The target is a DUF4352 domain-containing protein from Microbacterium.

Target sequence: MLVCAWFVSGATPDGERRLEDPFIVPAAVSTSVEGRNLGIEVTSLVLADRVSTGGWWAEGTFLVVELDAWAVRTESPAALSVANLVIGDDTYSASERPGDYDDDASLAGRGLFLEHPLAGAIVFELPADVATAHGTLRLALSGEVADSVIVVPVDFAGLEHRAEQALPDVAWANP

Starting nanobody sequence: QVQLQESGGGLVQPGGSLRLSCAASGTIFSYLELGWYRQAPGKERELVASILPTGSTNYAESVEGRFTISRDNVKNTLYLQMNSLKPEDTAMYYCRDSVFLSWGQGTQVTVSS

Here is the predicted structure of the unmutated complex.
Amino acid sequence: MLVCAWFVSGATPDGERRLEDPFIVPAAVSTSVEGRNLGIEVTSLVLADRVSTGGWWAEGTFLVVELDAWAVRTESPAALSVANLVIGDDTYSASERPGDYDDDASLAGRGLFLEHPLAGAIVFELPADVATAHGTLRLALSGEVADSVIVVPVDFAGLEHRAEQALPDVAWANP
Amino acid sequence: QVQLQESGGGLVQPGGSLRLSCAASGTIFSYLELGWYRQAPGKERELVASILPTGSTNYAESVEGRFTISRDNVKNTLYLQMNSLKPEDTAMYYCRDSVFLSWGQGTQVTVSS
Repeated sequence: MLVCAWFVSGATPDGERRLEDPFIVPAAVSTSVEGRNLGIEVTSLVLADRVSTGGWWAEGTFLVVELDAWAVRTESPAALSVANLVIGDDTYSASERPGDYDDDASLAGRGLFLEHPLAGAIVFELPADVATAHGTLRLALSGEVADSVIVVPVDFAGLEHRAEQALPDVAWANP
Repeated sequence: QVQLQESGGGLVQPGGSLRLSCAASGTIFSYLELGWYRQAPGKERELVASILPTGSTNYAESVEGRFTISRDNVKNTLYLQMNSLKPEDTAMYYCRDSVFLSWGQGTQVTVSS
């Protein structure tokens, strides 16, 4: 379905639709929320000058997001495929570098499970002047019809800033 | 589908004041992360001020102390109070929503003697 121009939560097959206007679910750190098929709880937001996993490391300016994530209705498919950070006019995708080195270093793109949250981290590589900015973290399984986007406001000035942050392995959050 | 409409721009003398408004519709306003941006001719668009749903504010260094961003969640309106205006504040001012990635059409502010 095509229709309706500029609507919040538009989609295909019922318009142009719901794909243009995702269903927004606001979230705060330490609060579990569920969209239509994605559940998350952000457990930590920190800035770091260096991130590491195993023998790999990088220096820069990083937002390290630790979170629990799960599927709400179905595992087929349920991958955390959208992880973006919006700062002003710029959108940053989750870094692929930690996960390219070690699959267990990143939750980005990871398949999720019903009733069994996975815990892990997602890393964003950012410009050095971010410390005084505001951002919007956006998490979703898909931008398709009937999907939802969980959004978390980020106040960089209020975040803990660490010299180094080791990335936790992906693991069951509630063994 | 967030609709943003700016108003309140105009011509003002140096040292004067203006208050910009941005009316928002089409969603729950209290969820929005909002900001004011400006663009002078021949220059890149730059952040002026932003405000989170929590009320936390951030300002560009060039306007801090002179400009105040605020939001009224009852009227669904974002404001920018601009005091002690300078010729270098001359620009098109835009309202921005970072949740739905929407922009307003802009309102012109001209500071000239």

Every structure here is predicted, and every effect on binding is computed from those models rather than measured.

In what direction, if any, would the binder substitutions Y31N and N58G move predicted binding? Sharply downward. In the starting nanobody, Tyr31 of CDR1 rests on the target's Pro26, while Asn58 of CDR2 touches target His134 and hydrogen-bonds to the backbone of target Thr132. The variant cannot be placed reliably on the target. Losing a ring and a hydrogen-bonding side chain could explain this, though their effects cannot be separated. The starting sequence remains the template, the best design so far and the one to build on.

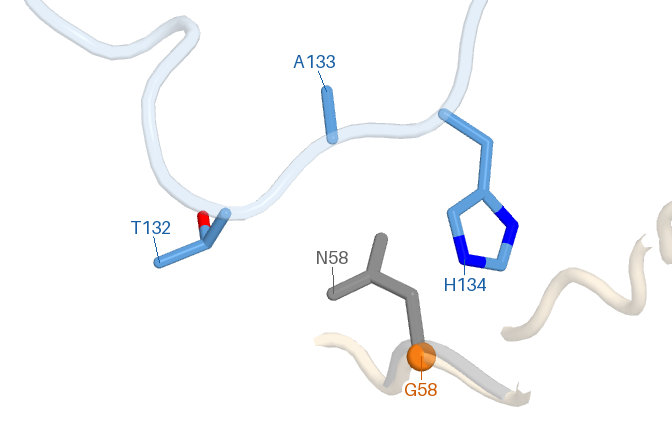
N58G is laid onto the earlier design's pose near target Thr132 and His134, with the old side chain gray, the new residue orange and the target's residues blue. Here and below, any dashes link polar atoms that lie close in one sampled model; the text goes by what most predictions agree on, which may be fewer bonds.

Is the V99I design an upgrade or a downgrade for binding? A large predicted downgrade. Val99 of CDR3 sits against target Ile24, and its backbone hydrogen-bonds to target Arg138. With isoleucine, no convincing complex emerges. The substitution adds just one carbon, which suggests there is little spare room where this backbone meets the target's strand.

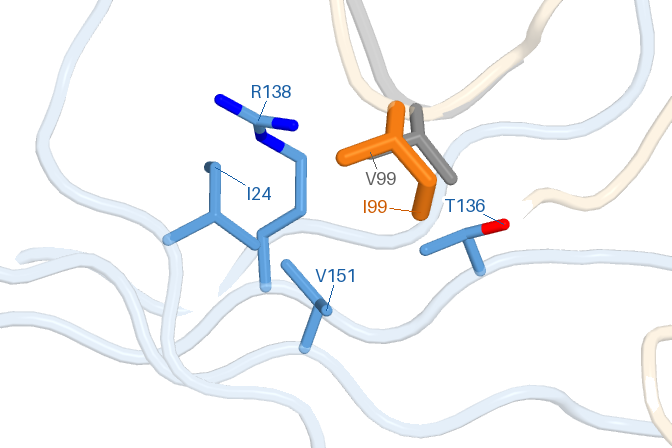
V99I is shown with target Ile24, Thr136, Arg138 and Val151.

Would the F100Y design bind less well than the template? No, it is predicted to bind better, and it becomes the template. Either ring at this CDR3 position lies against target Ile24. Tyrosine adds a polar hydroxyl, but no new contact accounts for the gain.

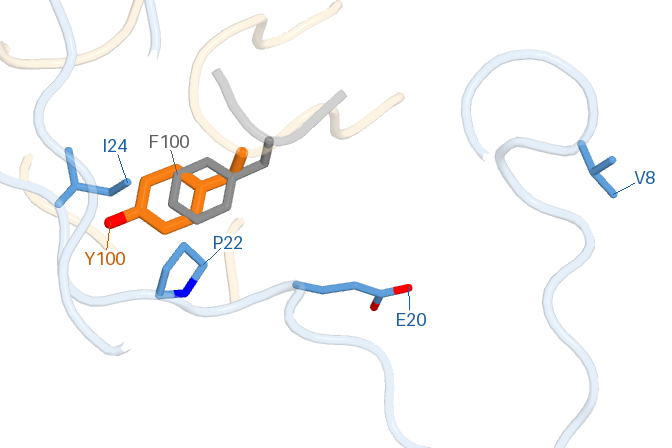
F100Y is shown with target Val8, Glu20, Pro22 and Ile24.

Compare the design carrying Y31V and E33L with the template: which is expected to bind more tightly? The new design, so both CDR1 substitutions are carried forward. Val31 keeps the contact with target Pro26. Glu33 touches target Thr136 and Pro153 and hydrogen-bonds to the threonine, whereas Leu33 settles against target His134 and Gly135.

Elsewhere, binder Arg96 gains a salt bridge to target Asp89, binder Ser98 gains a backbone hydrogen bond to target Arg138, and binder Val99 trades target Ile24 for Pro26. Binder Tyr37 and Leu52 lose touch with target Gly88 and Pro153, respectively. The benefit may come from this wider adjustment, and neither substitution can claim it alone.

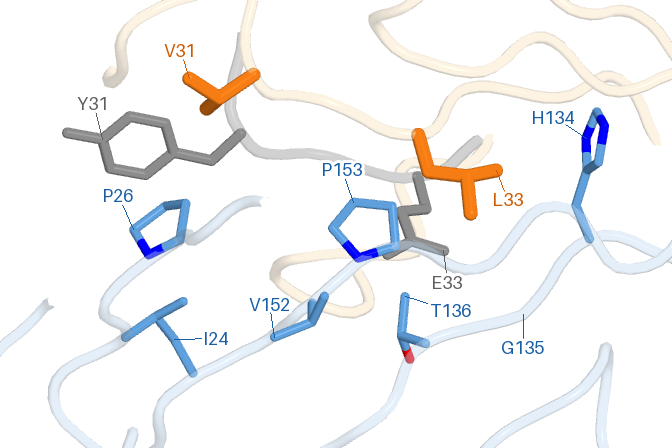
Y31V and E33L are shown with target Pro26, His134, Gly135, Thr136 and Pro153.

Could S50A and L52F cost the binder some of its grip? Yes, the modelled grip loosens. In CDR2, Ala50 still touches target His134 but lacks serine's hydrogen bond to it. Phe52 keeps leucine's contacts with target His134 and Asp155 and adds Pro153 and Val154, while binder Ser56 loses its hydrogen bond to Asp155. The extra packing apparently fails to repay the lost polar bonds.

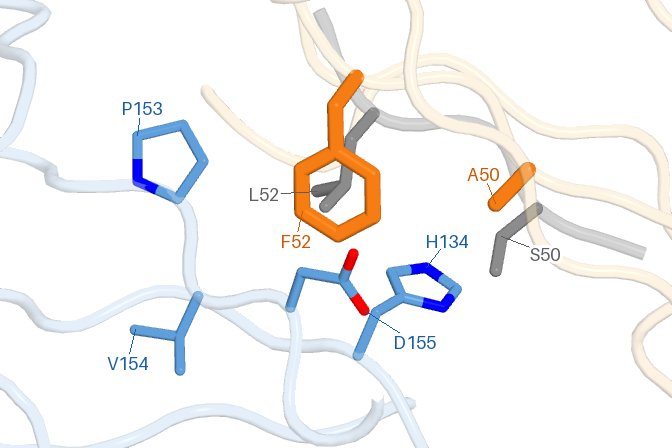
S50A and L52F are shown with target His134, Pro153, Val154 and Asp155.

Is the L101Y design worse at binding than the template? Yes, it is predicted to be worse. Leu101 of CDR3 leans on target Arg138. Tyrosine keeps that contact, adds a hydrogen bond to it and reaches target Val86. However, the salt bridge between binder Arg96 and target Asp89 disappears, so the local gain may carry a cost nearby.

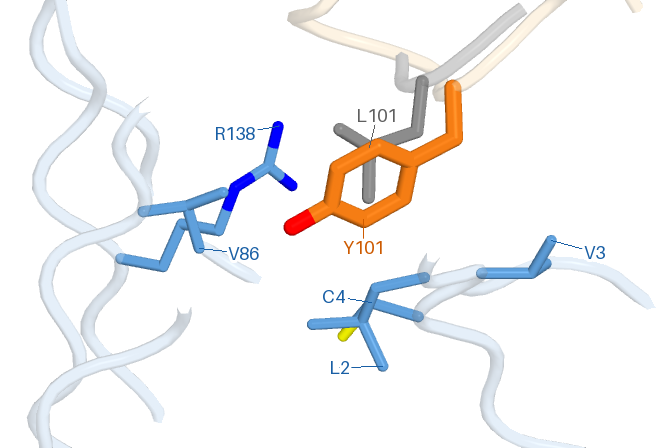
L101Y is shown with target Val86 and Arg138.

Which way, if at all, would Y100W move computed binding? Far downward. In the current template, binder Tyr100 touches both Ile24 and Pro26 of the target, whereas tryptophan keeps only Ile24. Binder Val99 also loses target Pro26 and Val151. Despite new contacts elsewhere with target Gly88 and Thr136, the larger ring seems to unsettle CDR3.

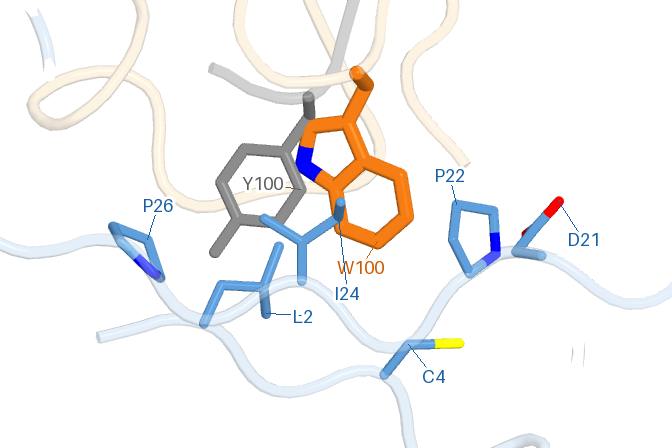
Y100W is shown with target Asp21, Pro22, Ile24 and Pro26.

Is pairing L52T with Y100L an upgrade or a downgrade? The prediction is a severe downgrade. The template's Leu52 lies against target His134 and Asp155, and its Tyr100 covers target Ile24 and Pro26. The variant finds no dependable binding position. A shorter side chain at one site and a missing ring at the other may weaken both patches, though either substitution could dominate.

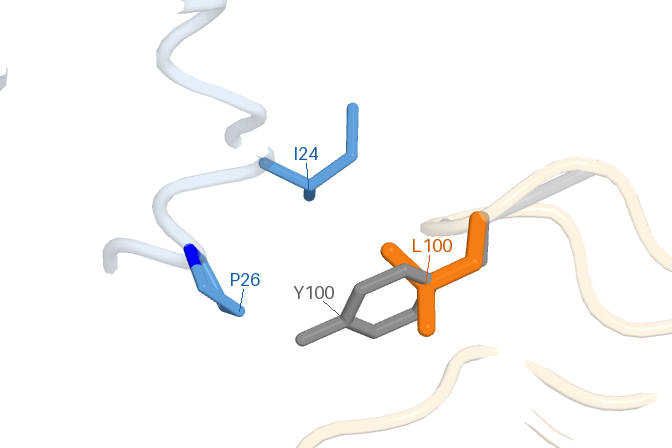
Y100L is laid onto the earlier design's pose beside target Ile24 and Pro26.

Would a design with V31R and R96W bind less well than the template? Yes, far less well in the model. Binder Val31 touches target Pro26, and binder Arg96 bonds to the backbone of target Gly88 and pairs with Asp89. Neither replacement holds a lasting contact, the binder shifts, and its Val99 leaves target Pro26 and Val151. Putting charge against a nonpolar ring while removing it beside an acid is plausibly a poor match at both sites.

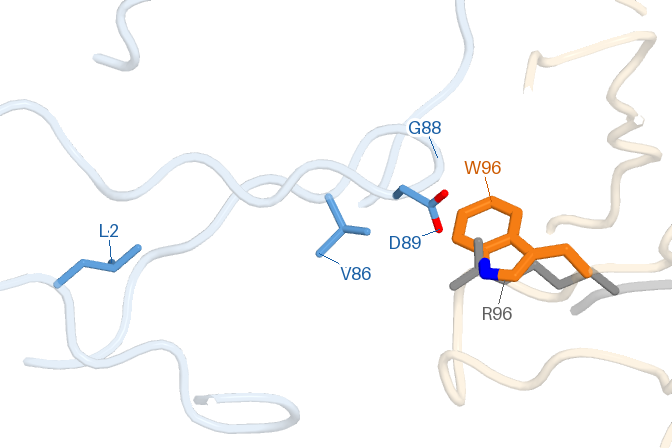
R96W is shown with target Val86, Gly88 and Asp89.

Set a design with L52F and S56Q beside the template: which binds more tightly? The template, by a wide predicted margin. Binder Phe52 again adds target Pro153 and Val154, and Gln56, like serine, hydrogen-bonds to target Asp155. Neighbouring contacts reshuffle, with binder Leu33 gaining target Pro153 as binder Pro53 loses it, but these exchanges do not readily explain so large a fall.

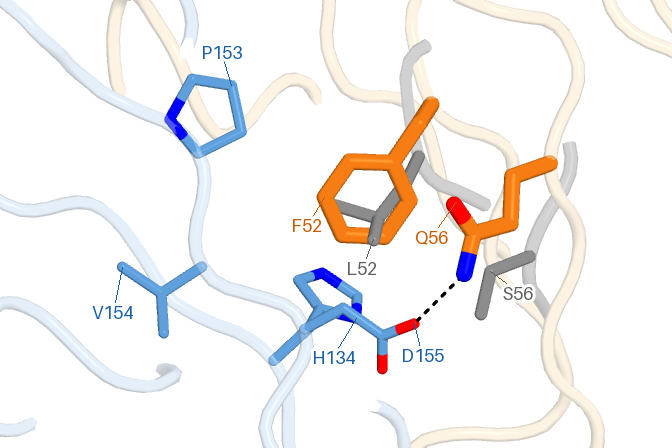
L52F and S56Q are shown with target His134, Pro153, Val154 and Asp155.

Could R96H with L101F loosen the binder's hold? No, the predicted hold stays about the same, and the template is kept. His96 gives up arginine's bonds to target Gly88 and Asp89, while Phe101 retains target Arg138 and adds Val86. The added nonpolar packing may offset the lost polar contacts.

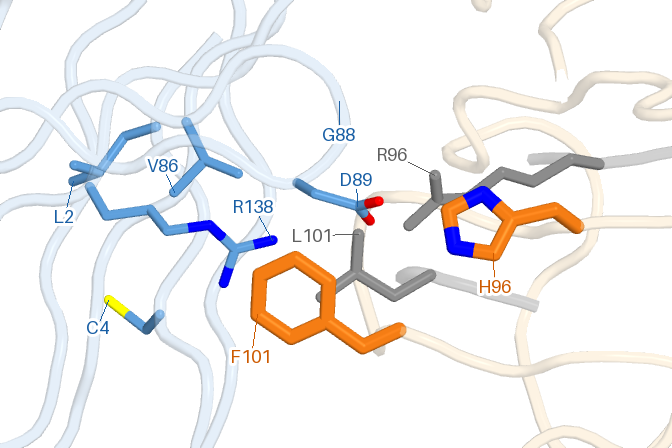
R96H and L101F are shown with target Val86, Gly88, Asp89 and Arg138.

Is a design with S50N and R96S a poorer binder than the template? Yes, it is computed to be far poorer. Asn50 touches and hydrogen-bonds to target His134 just as serine does. The visible loss is at binder position 96, where the short serine makes neither of arginine's bonds to target Gly88 and Asp89.

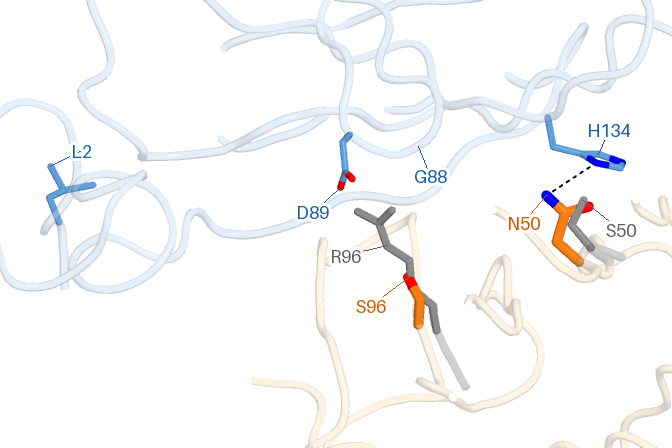
S50N and R96S are shown with target Gly88, Asp89 and His134.

In what direction, if any, would R96S alone move binding? Downward, by prediction. The same bonds to target Gly88 and Asp89 vanish, and binder Leu33 loses target Gly135. The fall is smaller than with S50N included, which suggests that asparagine at position 50 carries its own cost despite keeping the hydrogen bond.

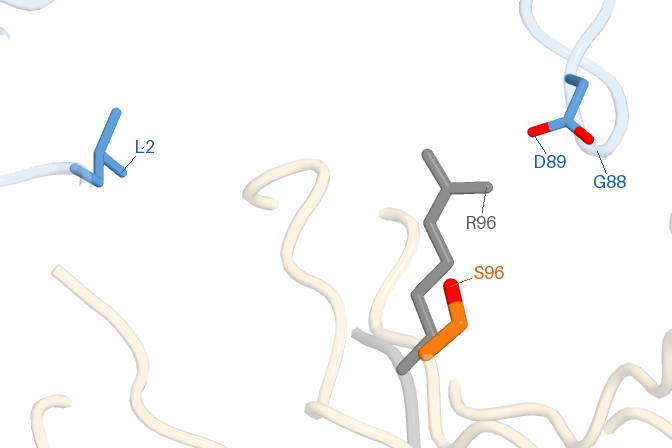
R96S is shown with target Leu2, Gly88 and Asp89.

Do S50Q and S56L together make an upgrade or a downgrade? A steep downgrade in predicted binding. The template's serines hydrogen-bond to target His134 and Asp155, respectively, and the variant has no trustworthy placement. Glutamine may be too long for its site, and leucine's side chain cannot form a hydrogen bond.

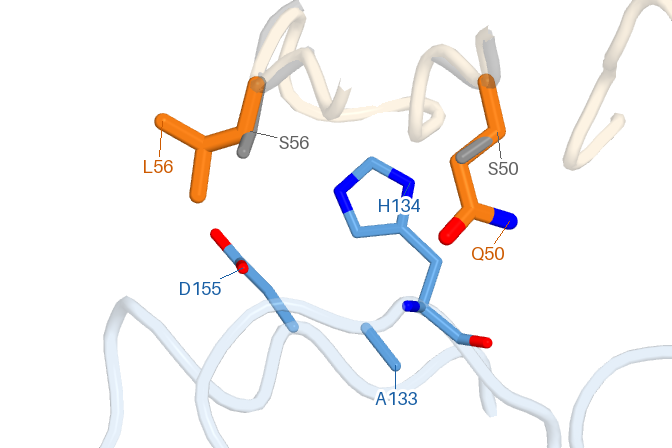
S50Q and S56L are laid onto the earlier design's pose near target Ala133, His134 and Asp155.

Would S56Q with V99D bind less well than the template? Yes, it is expected to bind much less well. Binder Ser56 bonds to target Asp155, and binder Val99 nestles against target Pro26 and Val151. Once both are replaced, the model cannot settle on a complex. Burying aspartate's charge among nonpolar residues is a likely penalty, although Gln56 may contribute.

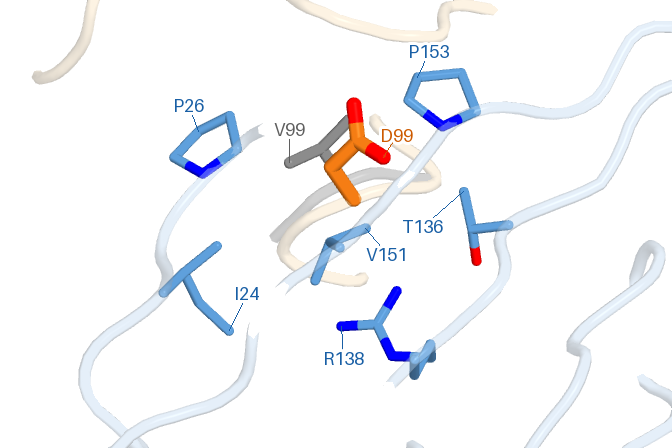
V99D is laid onto the earlier design's pose near target Ile24, Pro26, Arg138 and Val151.

Compare the Y100F design with the template: which holds the target more tightly? The template, and the computed gap is large. Restoring phenylalanine keeps target Ile24 but loses Pro26. Only the hydroxyl differs, so a polar group may help position this ring.

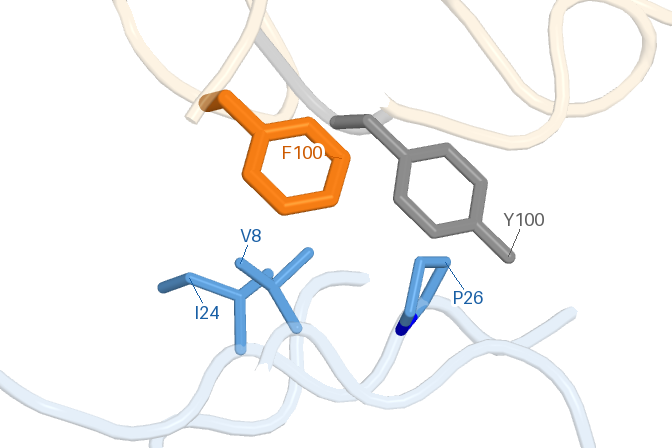
Y100F is shown with target Val8, Ile24 and Pro26.

Is a design with L52H and Y100H worse at binding than the template? No, it is predicted to be better, and both substitutions are kept. His52 retains target His134 and Asp155 and adds Pro153 and Val154, as phenylalanine does, but it also hydrogen-bonds to the backbone of Pro153. His100 keeps target Ile24 without Pro26, so that proline contact is not essential here. A ring that both packs and bonds at position 52 is an appealing explanation, but neither histidine is tested alone.

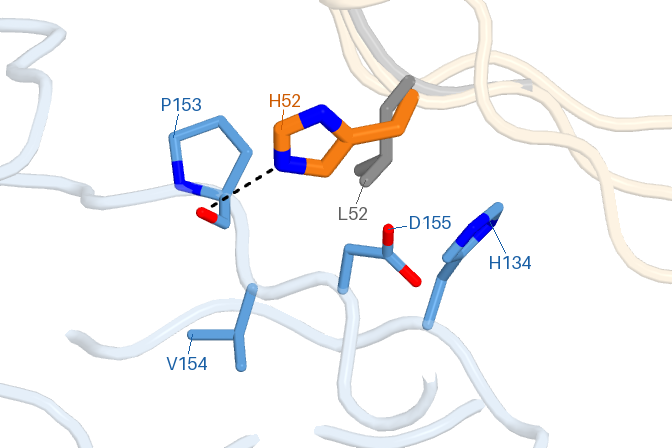
L52H is shown with target His134, Pro153, Val154 and Asp155.

This design is the best overall. It differs from the start by Y31V, E33L, L52H and F100H, its modelled interface is confident, and its predicted binding is far better.

Final sequence: QVQLQESGGGLVQPGGSLRLSCAASGTIFSVLLLGWYRQAPGKERELVASIHPTGSTNYAESVEGRFTISRDNVKNTLYLQMNSLKPEDTAMYYCRDSVHLSWGQGTQVTVSS

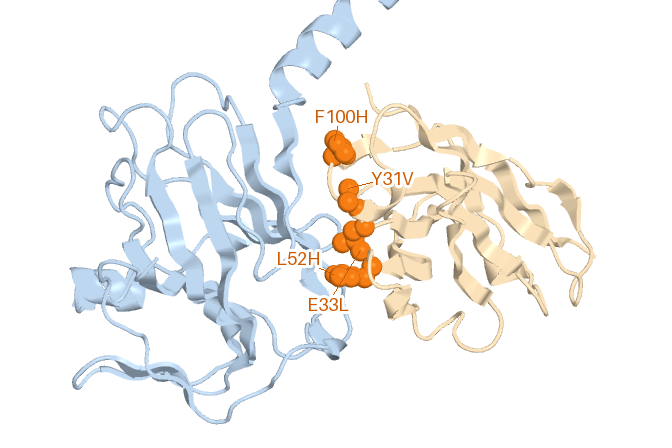
The final complex shows the target in pale blue and the binder in pale orange, with side chains that differ from the start as orange spheres.

What, then, does this target want from a binder? In CDR3, the predictions favor backbone hydrogen bonds from positions 98 and 99 to target Arg138, with valine at 99 against target Pro26 and Val151. They favor a modest ring with a polar group at 100 beside target Ile24, meaning tyrosine, or histidine when paired with His52. Arginine at 96 suits target Gly88 and Asp89, and leucine at 101 suits Arg138, although the binder pair His96 and Phe101 does about as well.

In CDR1, they favor the nonpolar pair Val31 and Leu33, which cover target Pro26, His134 and Gly135. In CDR2, they favor small serines at 50 and 56 for hydrogen bonds to target His134 and Asp155, and, alongside His100, a histidine at 52 that bonds to the target's backbone.

The predictions argue against isoleucine at 99, tryptophan or phenylalanine at 100, tyrosine at 101 and serine at 96. They also disfavor the combinations that put charge at 31 or 99 or replace Ser50, Ser56 or Asn58. Extra contacts from a larger side chain are no guarantee of better predicted binding, so judge each substitution by what its neighbours keep as well.